# Binder variants against AmmeMemoRadiSam system protein A

Target, bacterial AmmeMemoRadiSam system protein A: MIASVPSKTPEQNAMPVENKNFLPVDPLNQSLLLKLARDSIRCYLATGREALVESSHFPPSLQQDAACFVSLHIKGKLRGCIGTTHAYRPLVHDVVHNAHAAAFEDPRFPRVKREEEPELHIEISILTTPQPLCFTSEKDLLEQLRPGEDGLIIQEGVHRATFLPAVWNSLPDKKDFLQQLKLKAGLGTNHWSDRIEAWRYKTITFSE

Starting binder: GMRVVEAPEGYYFVKYEGRILLVPRIQLERLRRARSEDELRELFELLTMSDTAEDNKAKLRDPGFARAYEEVRRQ

Predicted complex (target, then binder):
Amino acid sequence: MIASVPSKTPEQNAMPVENKNFLPVDPLNQSLLLKLARDSIRCYLATGREALVESSHFPPSLQQDAACFVSLHIKGKLRGCIGTTHAYRPLVHDVVHNAHAAAFEDPRFPRVKREEEPELHIEISILTTPQPLCFTSEKDLLEQLRPGEDGLIIQEGVHRATFLPAVWNSLPDKKDFLQQLKLKAGLGTNHWSDRIEAWRYKTITFSE
Amino acid sequence: GMRVVEAPEGYYFVKYEGRILLVPRIQLERLRRARSEDELRELFELLTMSDTAEDNKAKLRDPGFARAYEEVRRQ
Repeated sequence: MIASVPSKTPEQNAMPVENKNFLPVDPLNQSLLLKLARDSIRCYLATGREALVESSHFPPSLQQDAACFVSLHIKGKLRGCIGTTHAYRPLVHDVVHNAHAAAFEDPRFPRVKREEEPELHIEISILTTPQPLCFTSEKDLLEQLRPGEDGLIIQEGVHRATFLPAVWNSLPDKKDFLQQLKLKAGLGTNHWSDRIEAWRYKTITFSE
Repeated sequence: GMRVVEAPEGYYFVKYEGRILLVPRIQLERLRRARSEDELRELFELLTMSDTAEDNKAKLRDPGFARAYEEVRRQ
């Protein structure tokens, strides 16, 4: 399991709390992270070694623990995407690793070749801390979802999956969105039980 | 066309146009019901965009999944 959820308190019907664990993502910091991601890929292509990064060499805001996804596209089509859903290391470390992994360790795609590197379009999504959702039924959960905005994690025992907010672009209907997420988790489209837990999060997304 | 190799635990590796997905049977059945190459391509893109490589990497540590993955990759 790549991400873990430390709390399971679904019994309260609490309103979602806006995540105030803000990470500065001003244009300069965005540019630094995008360059860092590209440099990570270039380093491996040039040397055969993963890049090393020293977080203390970056602005303090980028040294905070945060989770990100790095997405690579070529001519508008996905070429690789690796991410973290639970923050456990400095953002700059997560960016360097996820960029490398998106290019060279995504089993869905061949490794990125030197000739492809100039064609890459890099996108970074930084995740806010997932907040537990409290709901009494599947209908209640569906009503709370915010299309175009929510990243959603669901879990029932070992069946866990997440959709990033960008998935709403392909699945704008709430019912379809949840049905597909259940399928990704290995559950049936009509499956529901009182043991299902869910969390929502947002992403701050920027690209080259 | 689409290439399919059975994996453990009711999963399947599916390769299409150079991409490999790990999907449960119900998603494979959805892919097989596609009525045209355009529909198949659209469904595959949707599943690719909603998939995460981390889940695939975790399963590939199991020898049965790794064997199935290598079989589909060689096609």

All structures and outcomes here are computed predictions, not laboratory measurements.

## Round 1: Ile20Ala + Glu54Ala

Binder Ile20, in strand 3, shares a backbone hydrogen bond with target Arg108. Binder Glu54, in helix 3, rests against target Ile82 and Gly83 and hydrogen-bonds to the Gly83 backbone. Adding Ile20Ala + Glu54Ala should make binding weaker, so the starting design stays.

The variant cannot be placed reliably on the target. Losing the glutamate's hydrogen bond may matter, as may losing the isoleucine's bulk.

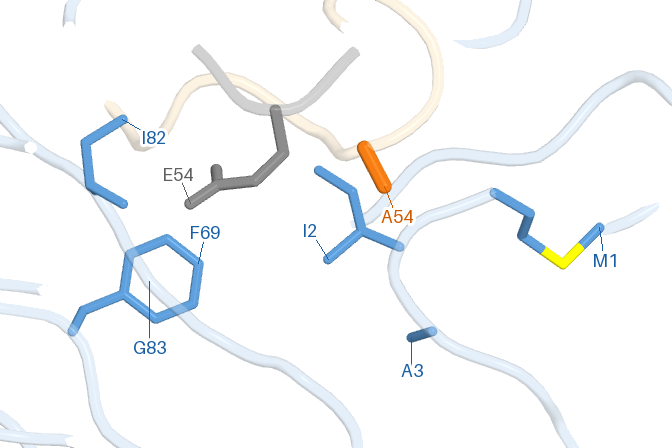
Glu54Ala overlaid on the earlier pose near target Phe69, Ile82 and Gly83, with the old side chain gray, the new one orange and target residues blue. These views use one predicted model apiece and draw its polar contacts as dashes; the text follows the consensus of the predictions, so the two can differ.

## Round 2: Leu46Glu + Asp51Tyr

Binder Leu46, in helix 2, touches target Ser170 and Leu171, while binder loop residue Asp51 has a backbone hydrogen bond with target Arg108. Carrying both replacements, the binder is predicted to bind far better and becomes the best design so far.

Glu46 keeps the leucine's partners, and Tyr51 trades the hydrogen bond for packing against target Lys184. An aromatic ring suits lysine's long carbon chain, which could explain the gain, though neither replacement is tested alone.

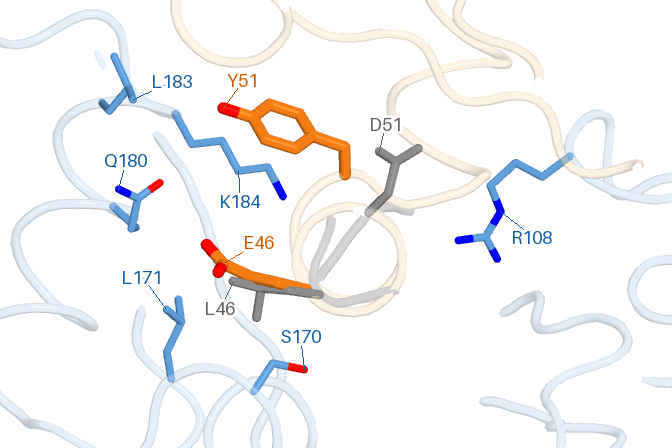
Leu46Glu + Asp51Tyr with target Arg108, Ser170, Leu171 and Lys184.

## Round 3: Glu46Leu + Thr48Leu

In binder helix 2, Glu46 meets target Ser170 and Leu171, and Thr48 has a backbone hydrogen bond with target Arg108. The predicted binding call for this pair is roughly unchanged from the best design so far, and neither replacement is kept.

Both positions retain their contacts, and Leu48 adds packing against target Arg108 and Phe109. Elsewhere, binder Leu21 loses target Arg108, and binder Arg41 comes near the similarly positive target Lys77. Gains and losses may cancel.

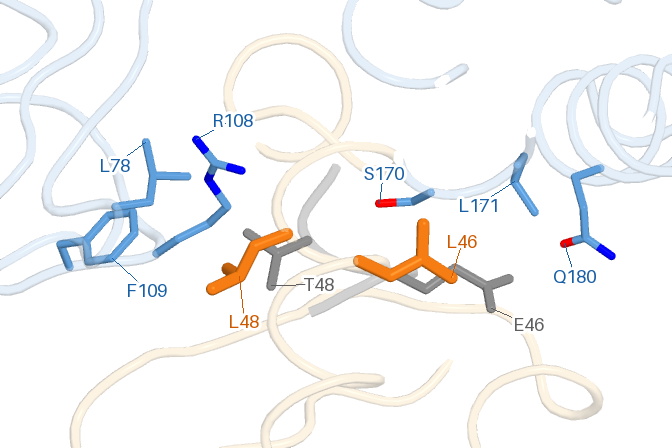
Glu46Leu + Thr48Leu with target Arg108, Phe109, Ser170 and Leu171.

## Round 4: Lys57Asn

Binder Lys57, in helix 3, lies against target Pro107. Introducing Lys57Asn should weaken binding, so lysine stays.

Asn57 still touches Pro107, leaving the loss unexplained by contacts alone. In the starting design, Lys57 forms a salt bridge with target Glu105, so its charge and reach may be missed.

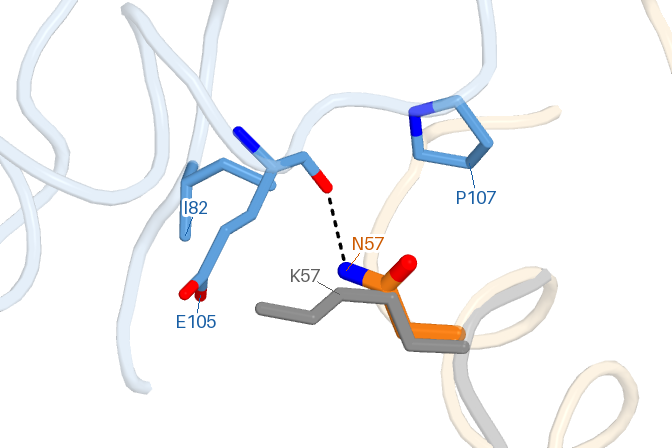
Lys57Asn beside target Ile82, Glu105 and Pro107.

## Round 5: Ser50Asp

Binder Ser50, in helix 2, touches target Phe163 and has a backbone hydrogen bond with target Lys184. Carrying Ser50Asp, the binder is expected to bind far worse than the best design so far.

No dependable binding geometry emerges. A likely reason is the cost of stripping water from a carboxylate beside the hydrophobic Phe163.

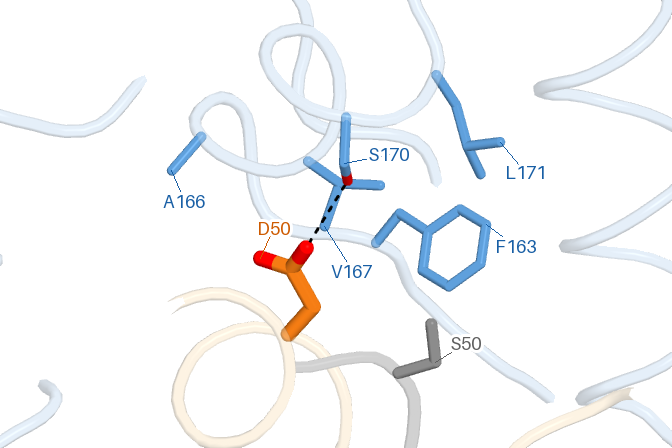
Ser50Asp near target Phe163, Val167 and Leu171.

## Round 6: Ile20Gln + Tyr51Asp

Binder Ile20 pairs its backbone with that of target Arg108, and binder Tyr51 leans on target Lys184. For these replacements, the computed call is greatly weakened binding, and both are dropped.

The binder's placement becomes uncertain. Restoring Asp51 presumably gives up the ring's packing, but a polar glutamine in the strand could also contribute.

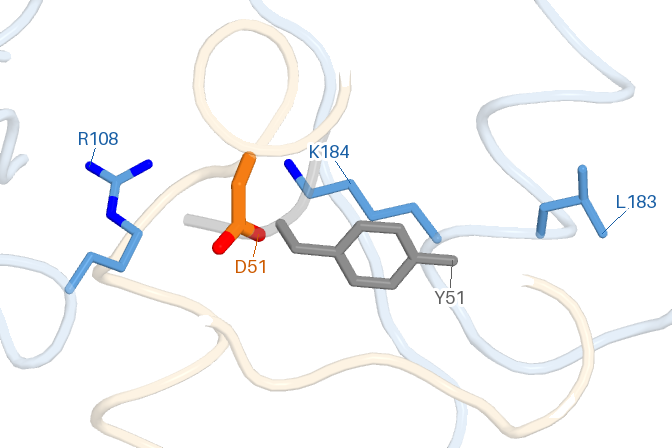
Tyr51Asp with target Arg108, Leu183 and Lys184.

## Round 7: Asp55Ala

Binder Asp55, in helix 3, forms a salt bridge with target Lys184. Adding Asp55Ala should make binding much weaker, so aspartate is retained.

The modelled complex is too uncertain to show new contacts. Alanine cannot pair with lysine's charge, so this single replacement suggests that the salt bridge is an important anchor.

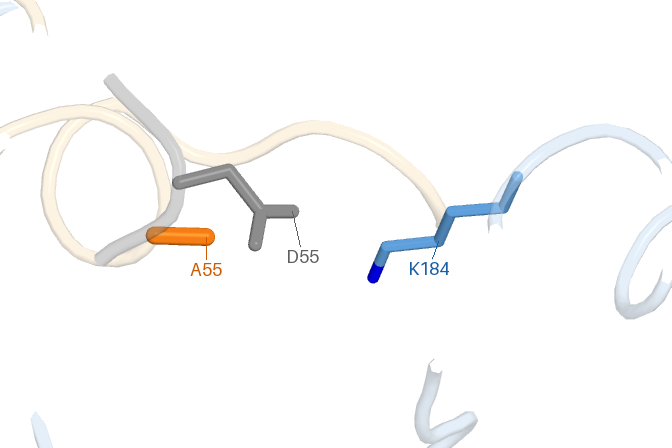
Asp55Ala overlaid on the earlier pose beside target Lys184.

## Round 8: Gln27Glu + Thr52Pro

Binder Gln27, in helix 1, hydrogen-bonds to target Gln180 and touches target Leu183. Binder loop residue Thr52 only grazes target Arg108. With both replacements, the binder is predicted to bind far worse than the best design so far.

It finds no convincing position on the target. Glutamate lacks glutamine's hydrogen-bond donor, and proline restricts the loop backbone. Either could be responsible.

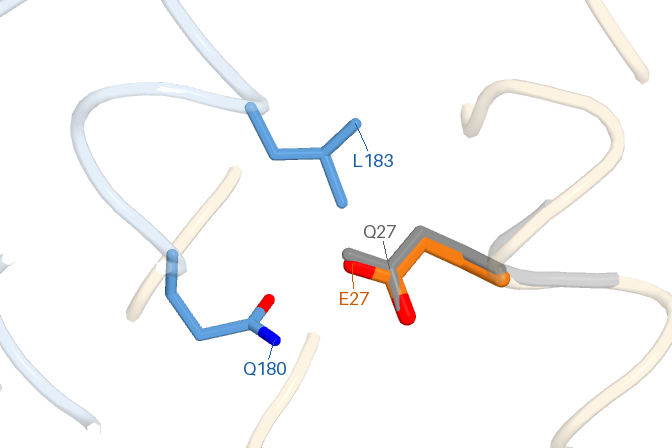
Gln27Glu overlaid on the earlier pose with target Gln180 and Leu183.

## Round 9: Arg30Leu + Thr52Glu

Binder Arg30, in helix 1, makes marginal contact with target Gln180, as binder Thr52 does with target Arg108. The predicted call is sharply weakened binding, and the pair is set aside.

The complex is poorly defined, and such light contacts do not explain so large a loss. Both variants that replace Thr52 fare badly, which may reflect a role in shaping the loop, but each carries a second replacement.

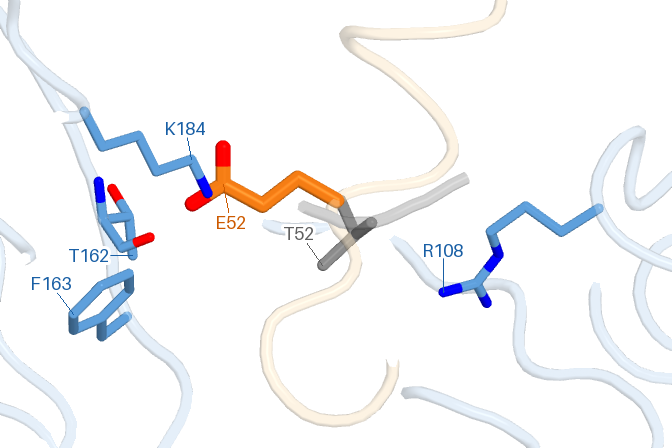
Thr52Glu overlaid on the earlier pose near target Arg108, Phe163 and Lys184.

## Round 10: Glu46Tyr + Leu60Phe

Binder Glu46 sits against target Ser170 and Leu171, and binder Leu60, in helix 3, against target Pro107. Adding the two aromatic replacements should make binding far weaker, so neither goes forward.

No trustworthy arrangement is obtained. One or both rings may be too bulky for the available space.

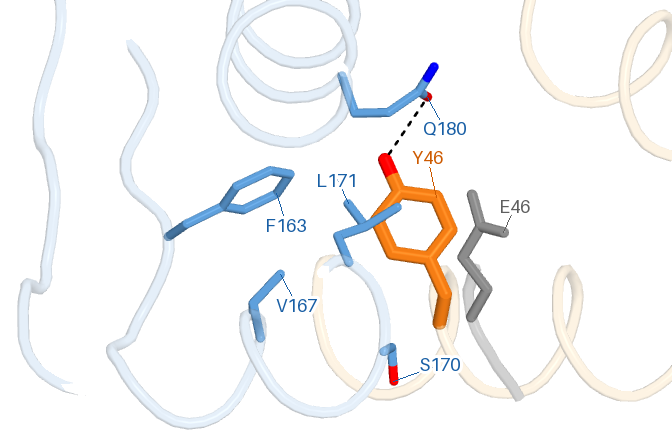
Glu46Tyr near target Val167, Ser170, Leu171 and Gln180.

## Round 11: Glu46Tyr + Lys57Arg

Binder Glu46, next to target Ser170 and Leu171, now changes together with binder Lys57, which touches target Pro107. Carrying this pair, the binder is expected to bind worse than the best design so far.

Both positions keep their packing. Tyr46 adds a hydrogen bond to target Gln180 and Arg57 a salt bridge with target Glu105, so the contacts do not account for the decline. Because Tyr46 can be accommodated here, Phe60 may have caused the larger loss in round 10.

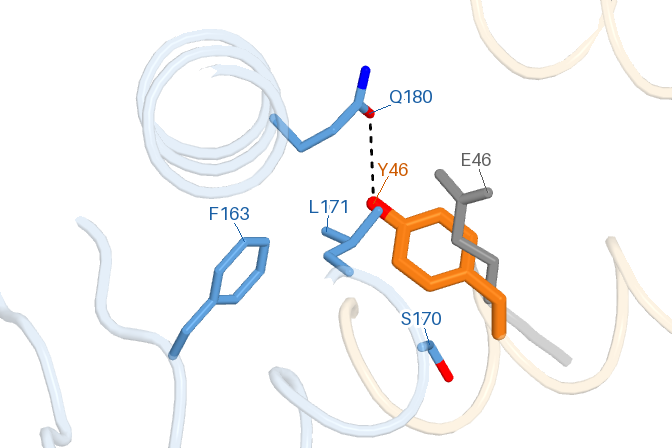
Glu46Tyr with target Phe163, Ser170, Leu171 and Gln180.

## Round 12: Asn56Asp

Binder Asn56, in helix 3, brushes target Pro107 and Arg108. The computed call for Asn56Asp is greatly weakened binding, and asparagine stays.

The variant has no well-defined docking position, and the old contacts offer little explanation. Since the shape hardly changes, the added charge or the lost amide donor is the probable cause.

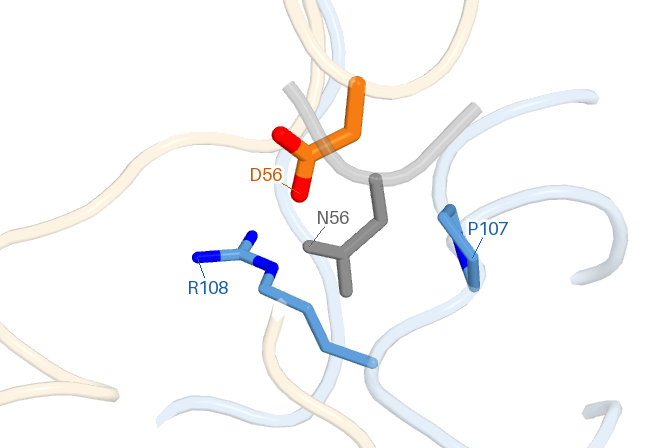
Asn56Asp beside target Pro107 and Arg108.

## Round 13: Ile20Trp

Binder Ile20 holds target Arg108 through a hydrogen bond between their backbones. Introducing Ile20Trp should make binding much weaker, so isoleucine remains.

The binder cannot be positioned with confidence. The side chain may help set the strand in place for that bond. This would also fit the losses with alanine and glutamine, although those come with other replacements.

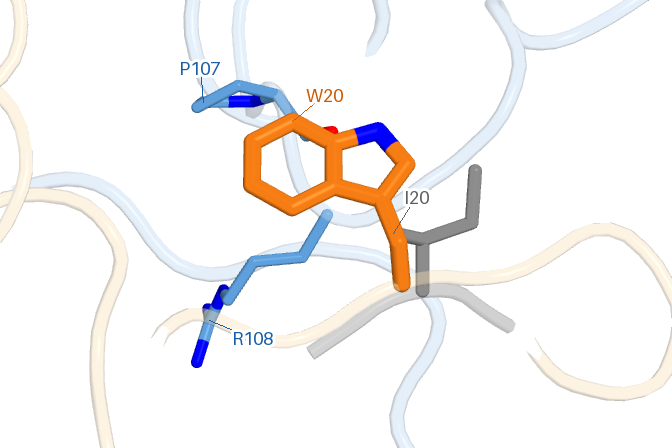
Ile20Trp beside target Pro107 and Arg108.

## Round 14: Gly18Met + Thr48Tyr

Binder loop residue Gly18 lightly touches target Arg108 and Pro110, and binder Thr48 has its backbone hydrogen bond with Arg108. Carrying both replacements, the binder is predicted to bind far worse than the best design so far.

No reliable complex results. Tyrosine may crowd a site that accepts leucine in round 3, or the loop may need glycine's flexibility.

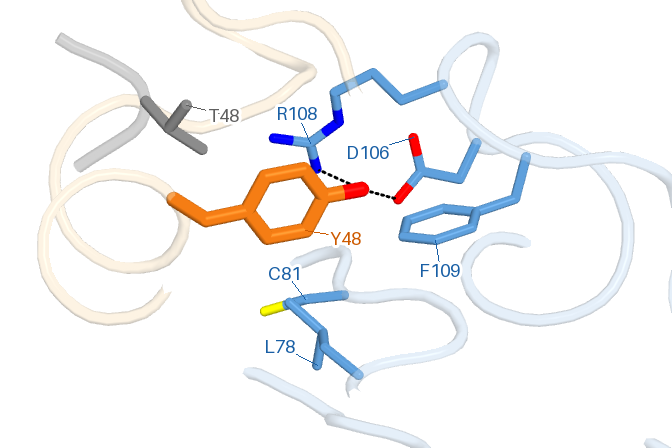
Thr48Tyr among target Leu78, Cys81, Arg108 and Phe109.

## Round 15: Ala53Tyr

Binder Ala53, in helix 3, just reaches target Cys81, Ile82, Asp106, Pro107 and Arg108. The predicted call for Ala53Tyr is much weaker binding, and alanine is kept.

The binding geometry is unresolved. Light contact with so many neighbours probably marks a snug space that admits a methyl group but not a ring.

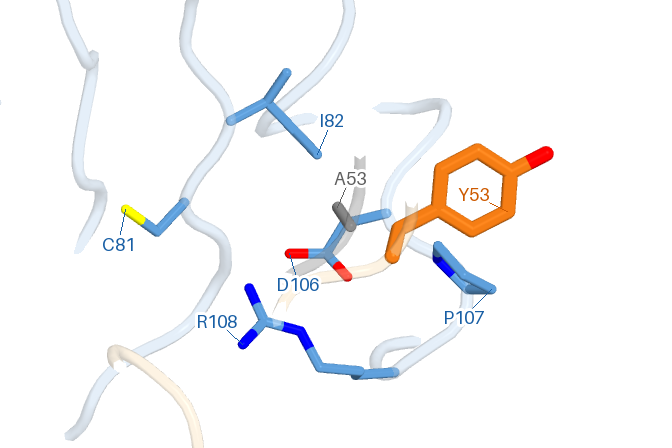
Ala53Tyr among target Cys81, Ile82, Asp106, Pro107 and Arg108.

## Round 16: Thr48Leu + Ser50Leu

Binder Thr48 and Ser50 have backbone hydrogen bonds with target Arg108 and Lys184, respectively, and Ser50 also touches target Phe163. Adding both leucines should make binding far tighter, and this becomes the best design so far.

Both hydrogen bonds persist. Leu48 packs against target Arg108 and Phe109, while Leu50 reaches target Phe163, Val167 and Leu171. Binder Pro24 gains target Leu183, binder Leu21 and Glu46 lose their packing, and binder Arg41 again approaches target Lys77.

Burying more hydrophobic surface is the likely benefit, consistent with the poor showing of Asp50. The neutral result with Leu48 in round 3 points toward Leu50, but that round also changes position 46, so the credit remains shared.

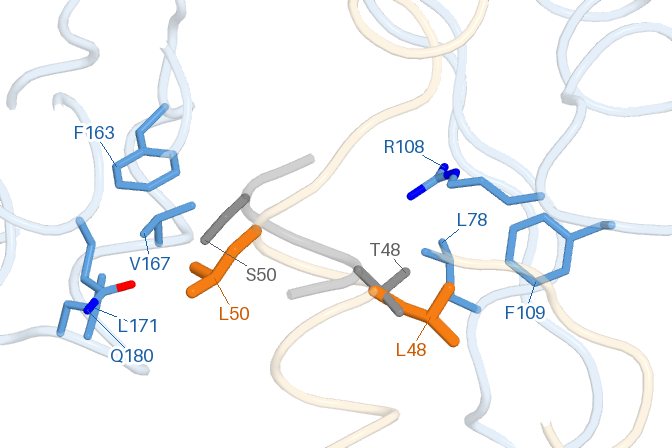
Thr48Leu + Ser50Leu with target Arg108, Phe109, Phe163, Val167 and Leu171.

## Round 17: Gly18Trp

Binder Gly18 skims target Arg108 and Pro110. Carrying Gly18Trp, the binder is expected to bind about as well as the best design so far, and glycine stays.

Trp18 makes the same faint contacts, so its ring probably points away from the target. This tolerance makes Tyr48 the likelier problem in round 14.

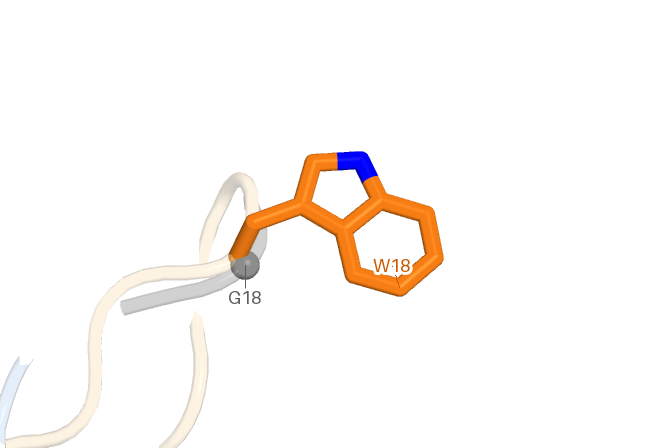
Gly18Trp, with no target residue close enough to be drawn.

## Round 18: Arg41Glu

Binder Arg41, in helix 2, holds its positive charge close to target Lys77. The computed call for Arg41Glu is improved binding relative to the best design so far, and the replacement is kept.

Glu41 forms a salt bridge with Lys77, while binder Leu50 loses contact with target Val167. Turning repulsion into attraction apparently outweighs that lost packing.

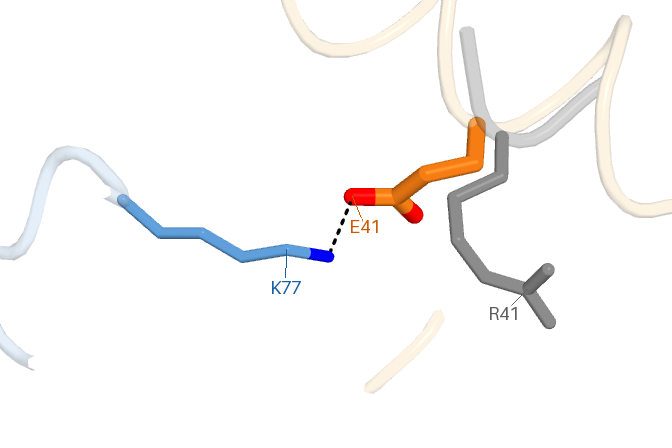
Arg41Glu beside target Lys77.

## What the predictions favor

The best design overall comes from round 18 and differs from the start by Arg41Glu + Leu46Glu + Thr48Leu + Ser50Leu + Asp51Tyr. It is predicted to bind far better than the starting binder, with a confidently modelled interface.

Its sequence: GMRVVEAPEGYYFVKYEGRILLVPRIQLERLRRARSEDELEELFEELLMLYTAEDNKAKLRDPGFARAYEEVRRQ

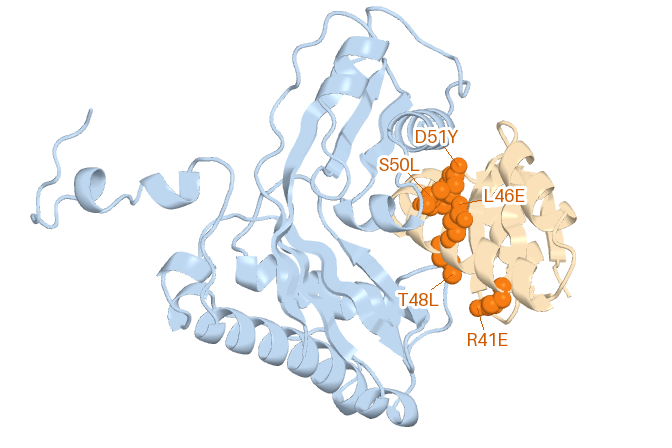
The whole final complex, with the target pale blue, the binder pale orange and the side chains that differ from the start as orange spheres.

The predictions favor medium-sized hydrophobic side chains on binder helix 2, with Leu48 against target Arg108 and Phe109, and Leu50 against target Phe163 and Leu171. They also favor acidic partners for the target's lysines: binder Glu41 for Lys77 and binder Asp55 for Lys184, with binder Tyr51 packed against the latter lysine.

Target Arg108 is held by backbone hydrogen bonds with binder Ile20, Leu48 and, in the final complex, Tyr51. Target Pro107 is covered by binder Lys57, Leu60 and Tyr69, with Lys57 also pairing with target Glu105. Single replacements support keeping the binder's branched Ile20, small Ala53, acidic Asp55, neutral Asn56 and long, positive Lys57. The case for binder Gln27, Arg30, Thr52, Glu54 and Leu60 rests only on paired replacements.

On the binder, the predictions disfavor a negative charge at 50 or 56, a positive charge at 41, and large rings at 20, 53 and probably 48 and 60. Light contact alone does not mean that a position has room to spare: position 18 accepts tryptophan, while position 53 appears to need a small side chain.